The target is an HTH cro/C1-type domain-containing protein from Lactobacillales.

Target sequence: MRRVGGYGKVSGFRYMAHMTQKQMAKYLGVTVATYSSKERGINQFNDKEKLEMRTLFRNKIDKNLTIDEIFFDAGYAKIRKEEVAK

Starting nanobody (the binder), numbered sequentially: QVQLVESGGGLVQPGGSLRLSCAASGFTFSSYIMAWFRQAPGKEREGVSWLEPPRDFETYVDSVKDRFTISRHNANNTVYLQMNMLKPEDTAIYYCAARPPNRLINDPEDYDYWGQGTQVTVSS

The two are predicted to dock like this:
């Protein structure tokens, strides 16, 4: 179950995309402080931000990534099928 | 119909600079990922630089980082690649390419539109 304020995999996806928090903030059009607080789960990403981040991670990691996989840690079977080991 | 037309290639000495242009027509330019790829003789086509909408986020491969700058000018639907401190290993045909988002940015097979290419030769 995902928790409000917790995004357990987002920093991992950012690392795989070779992106700093500053670069993510620039991509989203927010301050680094705002991005950092959301990635740490202090504040939530809004729907627009989630869609833009999915696009970024699809562009850089895996074209089949879903919102659930990135932000809500949805089913393990889907994660297994979409291995980053591409 | 979609067209991408590259220009600005040529022969330059090591350490020199060139500015490539890619004029685009026939699609909604601002919503596409625009990219430069290059292909050296006997090698596979490789990505060089990308602009990702909606805020034109710039990405570069490590080998050109801090030497090349990608930009776009929406008023004239043109993408540029400013190439500084050129090295012999930058010699290649350079291609402008475009695709919608949500596919792998560095895979040539995911790009819908390509220009004809412009030759860049870095030689003493």
């Amino acid at each position: 179950m995902r928790r409000v304020g917790g995004y357990g995999k987002v920093s991992g996806f950012r690392y795989m995309a070779h992106m700093t928090q500053k670069q993510m903030a620039k991509y989203l059009g927010v301050t680094v402080a705002t991005y950092s607080s959301k990635e740490r789960g202090i504040n939530q990403f809004n729907d627009k931000e989630k869609l833009e981040m999915r696009t970024l991670f699809r562009n850089k990691i895996d074209k089949n990534l879903t919102i659930d996989e990135i932000f809500f840690d949805a089913g393990y079977a889907k994660i297994r099928k979409e291995e980053v080991a591409k | 119909q979609v067209q991408l037309v590259e220009s600005g290639g040529g022969l330059v000495q090591p350490g020199g600079s060139l500015r490539l242009s890619c004029a685009a027509s026939g699609f909604t330019f601002s919503s596409y990922i625009m990219a430069w790829f290059r292909q050296a003789p006997g090698k596979e086509r490789e990505g060089v630089s990308w602009l990702e909408p909606p805020r034109d986020f710039e990405t570069y491969v490590d080998s050109v980082k801090d030497r090349f700058t990608i930009s776009r000018h929406n008023a004239n639907n043109t993408v540029y690649l400013q190439m500084n401190m050129l090295k012999p290993e930058d010699t290649a045909i350079y291609y402008c390419a475009a695709r919608p988002p949500n596919r792998l940015i560095n895979d040539p097979e995911d790009y819908d539109y390509w220009g004809q290419g412009t030759q860049v030769t870095v030689s003493s």

All structures and binding effects here are predicted by computer, not measured.

## R103G in CDR3

Problem: A quick check on binder substitution R103G: is it a predicted gain, loss or wash?

Solution: A gain. R103 only grazes target R58, N59 and K63, whereas G103 makes a backbone hydrogen bond to N59. Removing a positive charge near R58 and K63 may help, as may glycine's flexibility. This variant becomes the template, the best design so far, on which the next substitution is made.

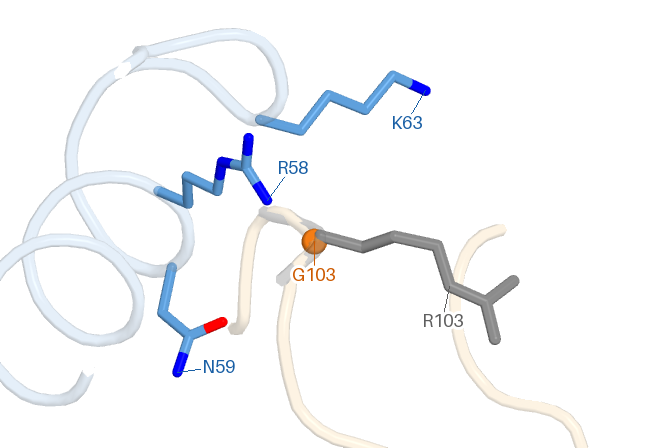
R103G near target R58, N59 and K63, with the old side chain gray, the new one orange and target residues blue. Dashes in these pictures mark polar contacts in a single prediction; some don't hold up in repeat predictions, and the text doesn't count them.

## N102L in CDR3

Problem: Briefly, what is N102L predicted to do to binding?

Solution: Impair it. Binder N102 rests against target R58 and hydrogen-bonds to N59 through its backbone. Leucine merely brushes N59, and neighboring G103 loses its bond to that residue too. Asparagine may help shape this stretch of the loop. The template keeps N102.

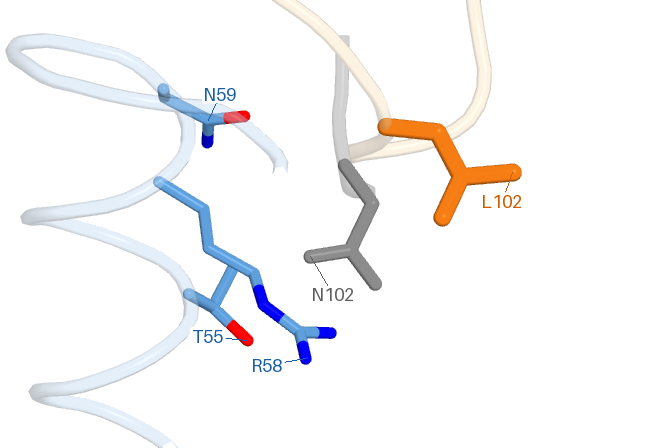
N102L with target T55, R58 and N59.

## P54H in CDR2

Problem: I can only afford variants predicted to improve binding. Does P54H qualify?

Solution: It doesn't; predicted binding falls sharply. Binder P54 has only a glancing contact with target E52, yet with histidine the complex cannot be modelled reliably. So faint a contact does not explain the loss, but proline's rigid ring may hold CDR2 in shape. P54 stays.

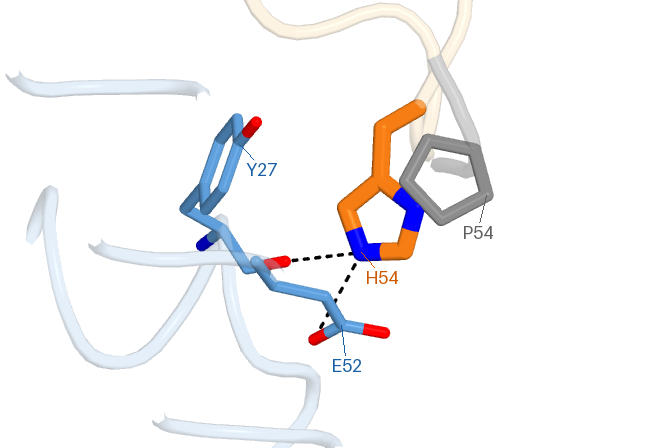
P54H with target Y27 and E52.

## R55K in CDR2

Problem: Does R55K come out as a predicted gain, loss or wash?

Solution: A large loss. Binder R55 hydrogen-bonds to the backbone of target Y27 and L28, lies against L28 and forms a salt bridge with target E52, despite the like charge of target K48 nearby. Lysine keeps the charge but yields no dependable pose, suggesting that arginine's broad, flat guanidinium group matters. The substitution is dropped.

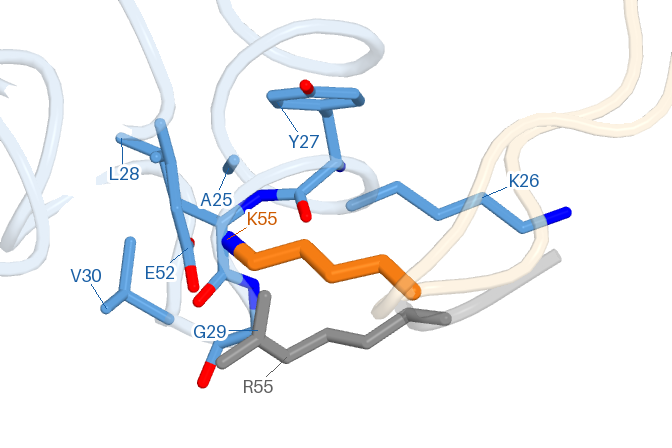
R55K, laid onto the template's pose, with target A25 through V30 and E52.

## P101F in CDR3

Problem: In short, how does P101F affect modelled binding?

Solution: It weakens it. Binder P101 sits lightly against target T55 and N59. Phenylalanine packs more fully against T55, but binder N102 and G103 lose their backbone hydrogen bonds to N59. The added packing seems to come at the expense of the loop's alignment, and proline is retained.

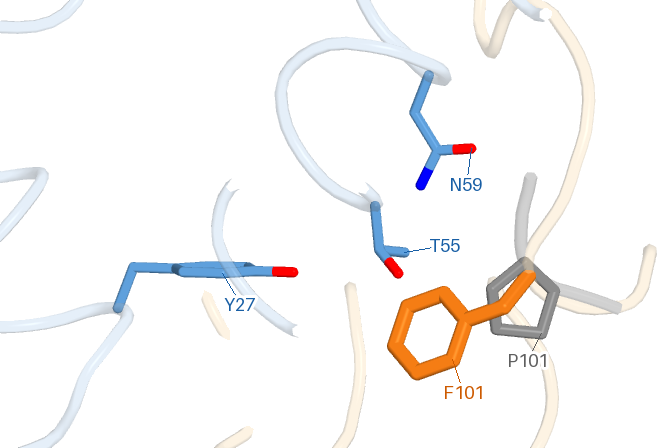
P101F with target Y27, T55 and N59.

## N102Q in CDR3

Problem: My budget covers only predicted improvements. Does N102Q make the cut?

Solution: No; predicted binding goes down. Glutamine offers the same amide as asparagine, one carbon farther out. Like leucine, it gives up the packing against target R58 and the backbone bonds from binder positions 102 and 103 to target N59. Polarity alone appears insufficient, so N102 remains.

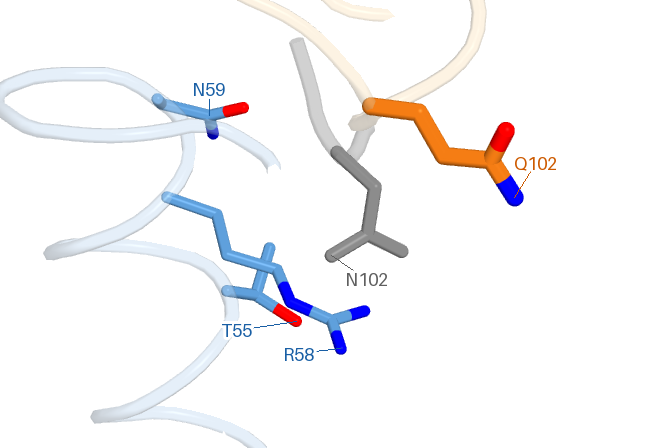
N102Q with target T55, R58 and N59.

## L104N in CDR3

Problem: A sanity check on L104N: gain, loss or wash in the prediction?

Solution: A loss. Binder L104 nestles against target I61, a pairing of two hydrophobic side chains. With asparagine, similar in size but polar, the binder's placement becomes uncertain. This patch probably needs a nonpolar partner, and the template keeps leucine.

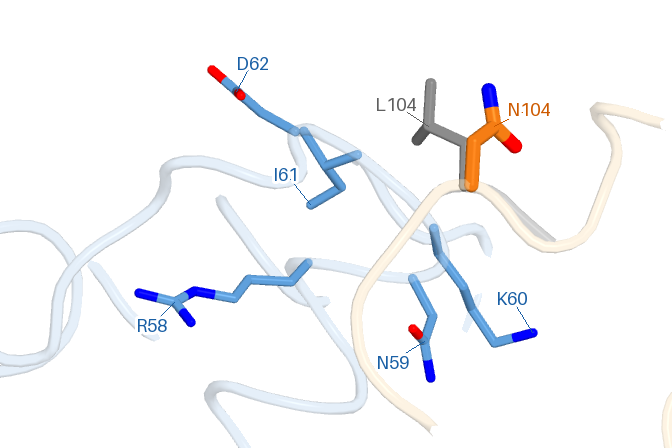
L104N with target R58, N59, K60, I61 and D62.

## F57M in CDR2

Problem: What is the short answer on F57M and predicted binding?

Solution: It impairs it. Binder F57 lies across target M19, Q23 and Y27. Methionine is also hydrophobic, but no trustworthy pose emerges with it. A flat, rigid ring likely covers this surface better than a flexible chain does. F57 stays.

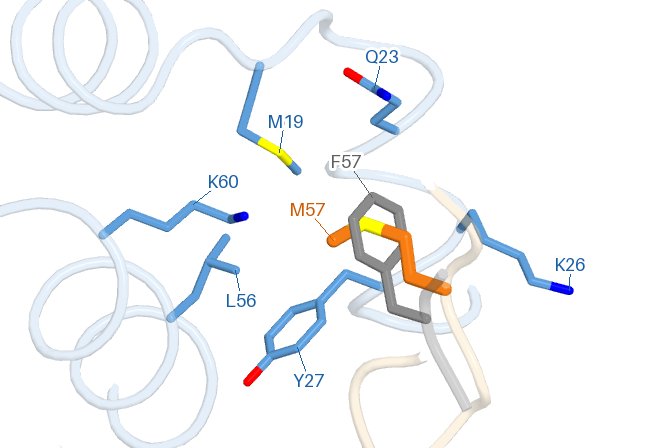
F57M with target M19, Q23, K26, Y27, L56 and K60.

## D110E in CDR3

Problem: I only have room for variants expected to bind better. Is D110E one?

Solution: It is; predicted binding goes up. Binder D110 hardly reaches K63, in a target loop, while E110 forms a salt bridge with it. The charge is unchanged, so the extra carbon of reach is the likely cause. The template now carries R103G+D110E.

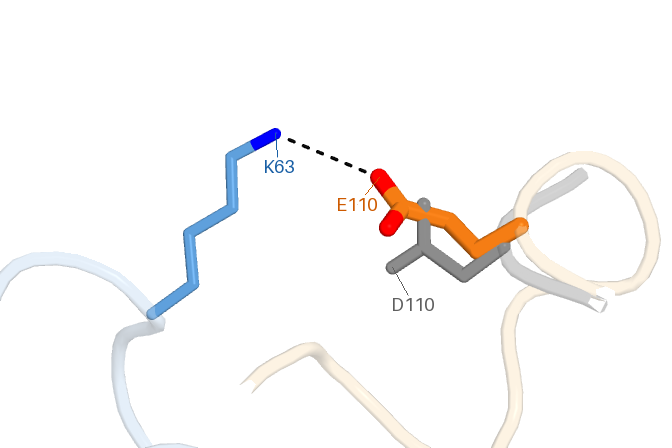
D110E with target K63.

## N102P in CDR3

Problem: Is N102P a computed gain, loss or wash?

Solution: A loss. In this template, binder N102 touches target T55 and R58, hydrogen-bonds to T55 and makes its backbone bond to N59. Proline keeps only the packing against R58. It has neither a side-chain amide nor a backbone NH, and it restricts the loop's shape, any of which could contribute. N102 is kept.

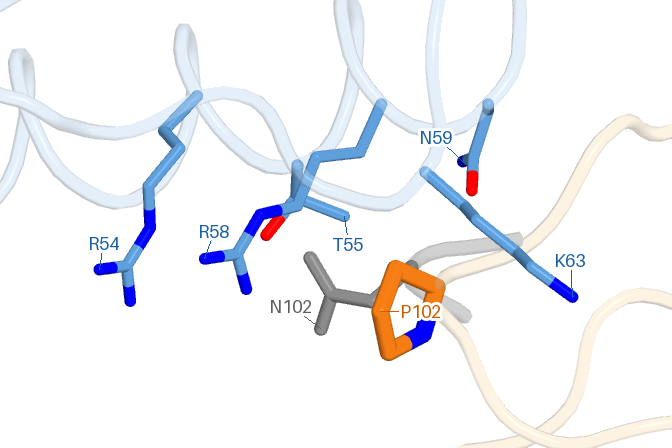
N102P with target R54, T55, R58, N59 and K63.

## R55K with E110 present

Problem: Briefly, what does R55K do to predicted binding on the R103G+D110E template?

Solution: It impairs it severely. This time lysine can be placed, and it keeps the hydrogen bonds to the target's Y27 and L28 backbone and the salt bridge with target E52. It sheds arginine's closeness to target K48, but also the packing against L28 and G29. Arginine's shape therefore seems to matter beyond its charge, and R55 stays.

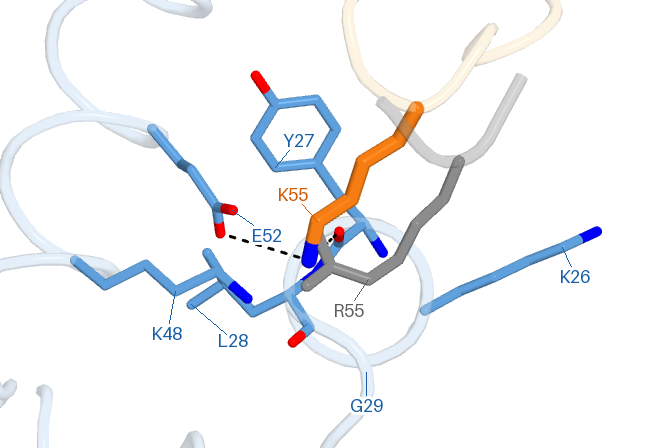
R55K with target K26, Y27, L28, G29, K48 and E52.

## R99Q in CDR3

Problem: I can pay only for a predicted rise in binding. Does R99Q qualify?

Solution: It qualifies; predicted binding rises. Neither R99 in this template nor Q99 keeps steady contact with the target, so the effect looks indirect. Binder P101 gains a backbone hydrogen bond to target N59, and L104 now also leans on target K60. Meanwhile, binder E52 loses its hydrogen bond to N59, and N102 lets go of target T55. CDR3 may be settling differently, though this trade does not clearly explain the gain. The template becomes R99Q+R103G+D110E.

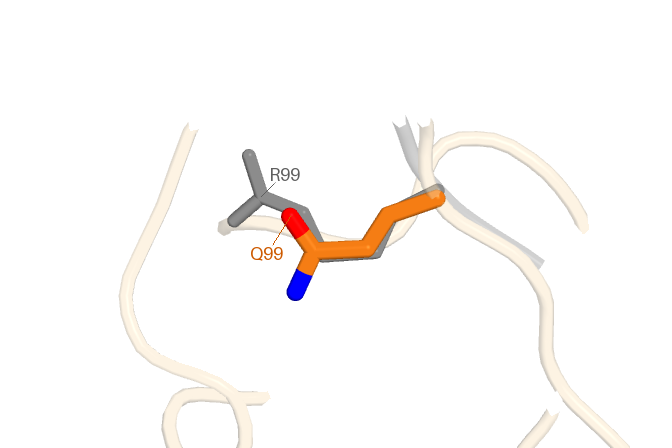
R99Q, with no target residue close enough to be drawn.

## L104D in CDR3

Problem: A quick check on L104D: predicted gain, loss or wash?

Solution: A large loss. Binder L104 fits against target K60 and I61, and aspartate leaves the complex without a credible pose. A negative charge might seem suited to K60, but burying it beside I61 is probably costly, and the hydrophobic contact is forfeited. Leucine stays.

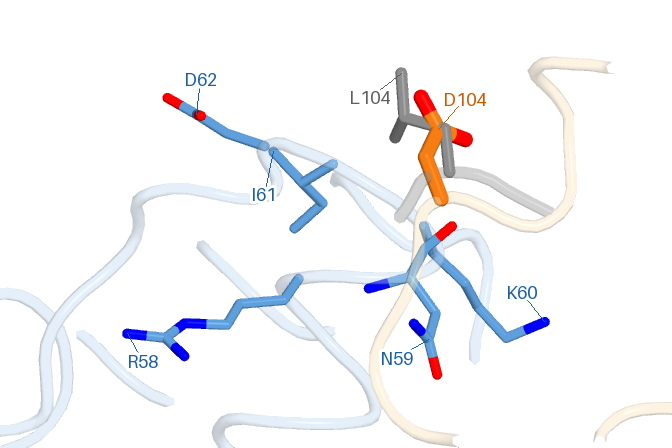
L104D, laid onto the template's pose, with target R58, N59, K60, I61 and D62.

## P54E in CDR2

Problem: How does P54E change expected binding?

Solution: It greatly weakens it. Binder P54 still only skims target E52, and with glutamate no reliable pose is found. Repulsion from that residue could contribute, but histidine also does badly here, so losing proline's backbone constraint is the simpler inference. P54 is retained.

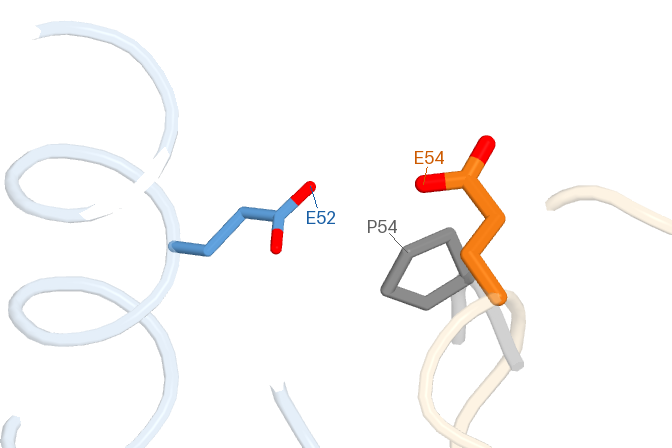
P54E, laid onto the template's pose, with target E52.

## G103Y in CDR3

Problem: My budget is for predicted gains only. Does G103Y earn a place?

Solution: It doesn't; predicted binding is about flat. Tyrosine trades glycine's backbone hydrogen bond to target N59 for packing against target K63. Binder P101 loses its contacts with target T55 and N59, while N102 regains its hold on T55 and binder E52 its bond to N59. These shifts appear to cancel. Position 103 can thus accept bulk, which hints that arginine's drawback is its charge. The template keeps glycine.

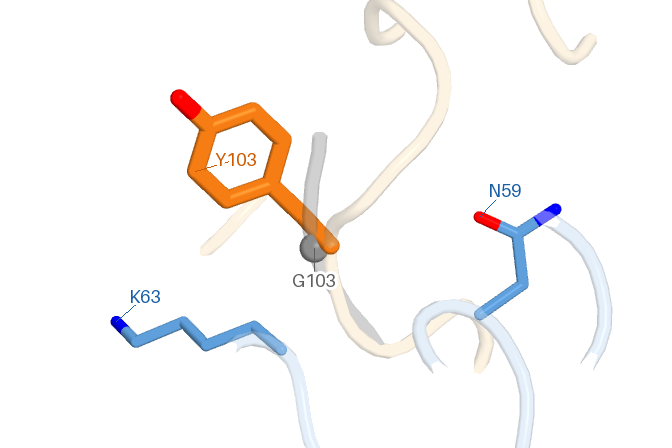
G103Y with target N59 and K63.

## L104G in CDR3

Problem: Is L104G modelled as a gain, a loss or a wash?

Solution: A large loss. Without a side chain, binder position 104 leaves target K60 and I61 and only brushes R58 and N59. Binder P101 also loses its backbone bond to N59. Together with asparagine and aspartate, this suggests that leucine's hydrophobic bulk anchors the loop. L104 stays.

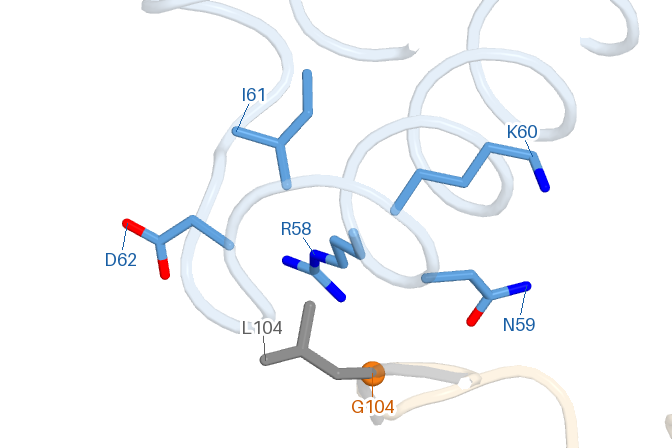
L104G with target R58, N59, K60, I61 and D62.

## The resulting design

The best design is R99Q+R103G+D110E. It is predicted to bind far better than the starting nanobody, and its interface is modelled with confidence.

Final sequence: QVQLVESGGGLVQPGGSLRLSCAASGFTFSSYIMAWFRQAPGKEREGVSWLEPPRDFETYVDSVKDRFTISRHNANNTVYLQMNMLKPEDTAIYYCAAQPPNGLINDPEEYDYWGQGTQVTVSS

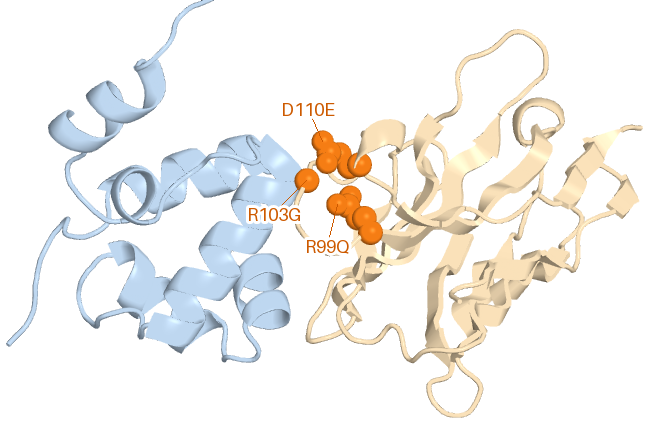
The whole final complex, with the target pale blue, the binder pale orange and side chains that differ from the start as orange spheres.

## What this target wants from a binder

The predictions favor a CDR3 whose backbone can hydrogen-bond to helical N59 of the target, as binder P101, G103 and I105 do in the final design. Around it, they favor hydrophobic leucine at 104 against target K60 and I61, and glutamate at 110, long enough to reach target K63. Proline is preferred at 101, as is asparagine at 102, although its contacts vary between templates. Glycine and tyrosine serve about equally at 103, and glutamine does better than arginine at 99.

In CDR2, the predictions favor arginine at 55, meeting target Y27, L28, G29 and E52, an aromatic ring at 57 over target M19, Q23, K26 and Y27, and proline at 54, probably for loop shape. Binder E52 and T59 add a salt bridge and a hydrogen bond, respectively, to target K60, though neither is varied here.

The predictions weigh most heavily against histidine or glutamate at 54, lysine at 55, and aspartate or glycine at 104. They also disfavor methionine at 57, phenylalanine at 101, leucine, glutamine or proline at 102, arginine at 103 and asparagine at 104.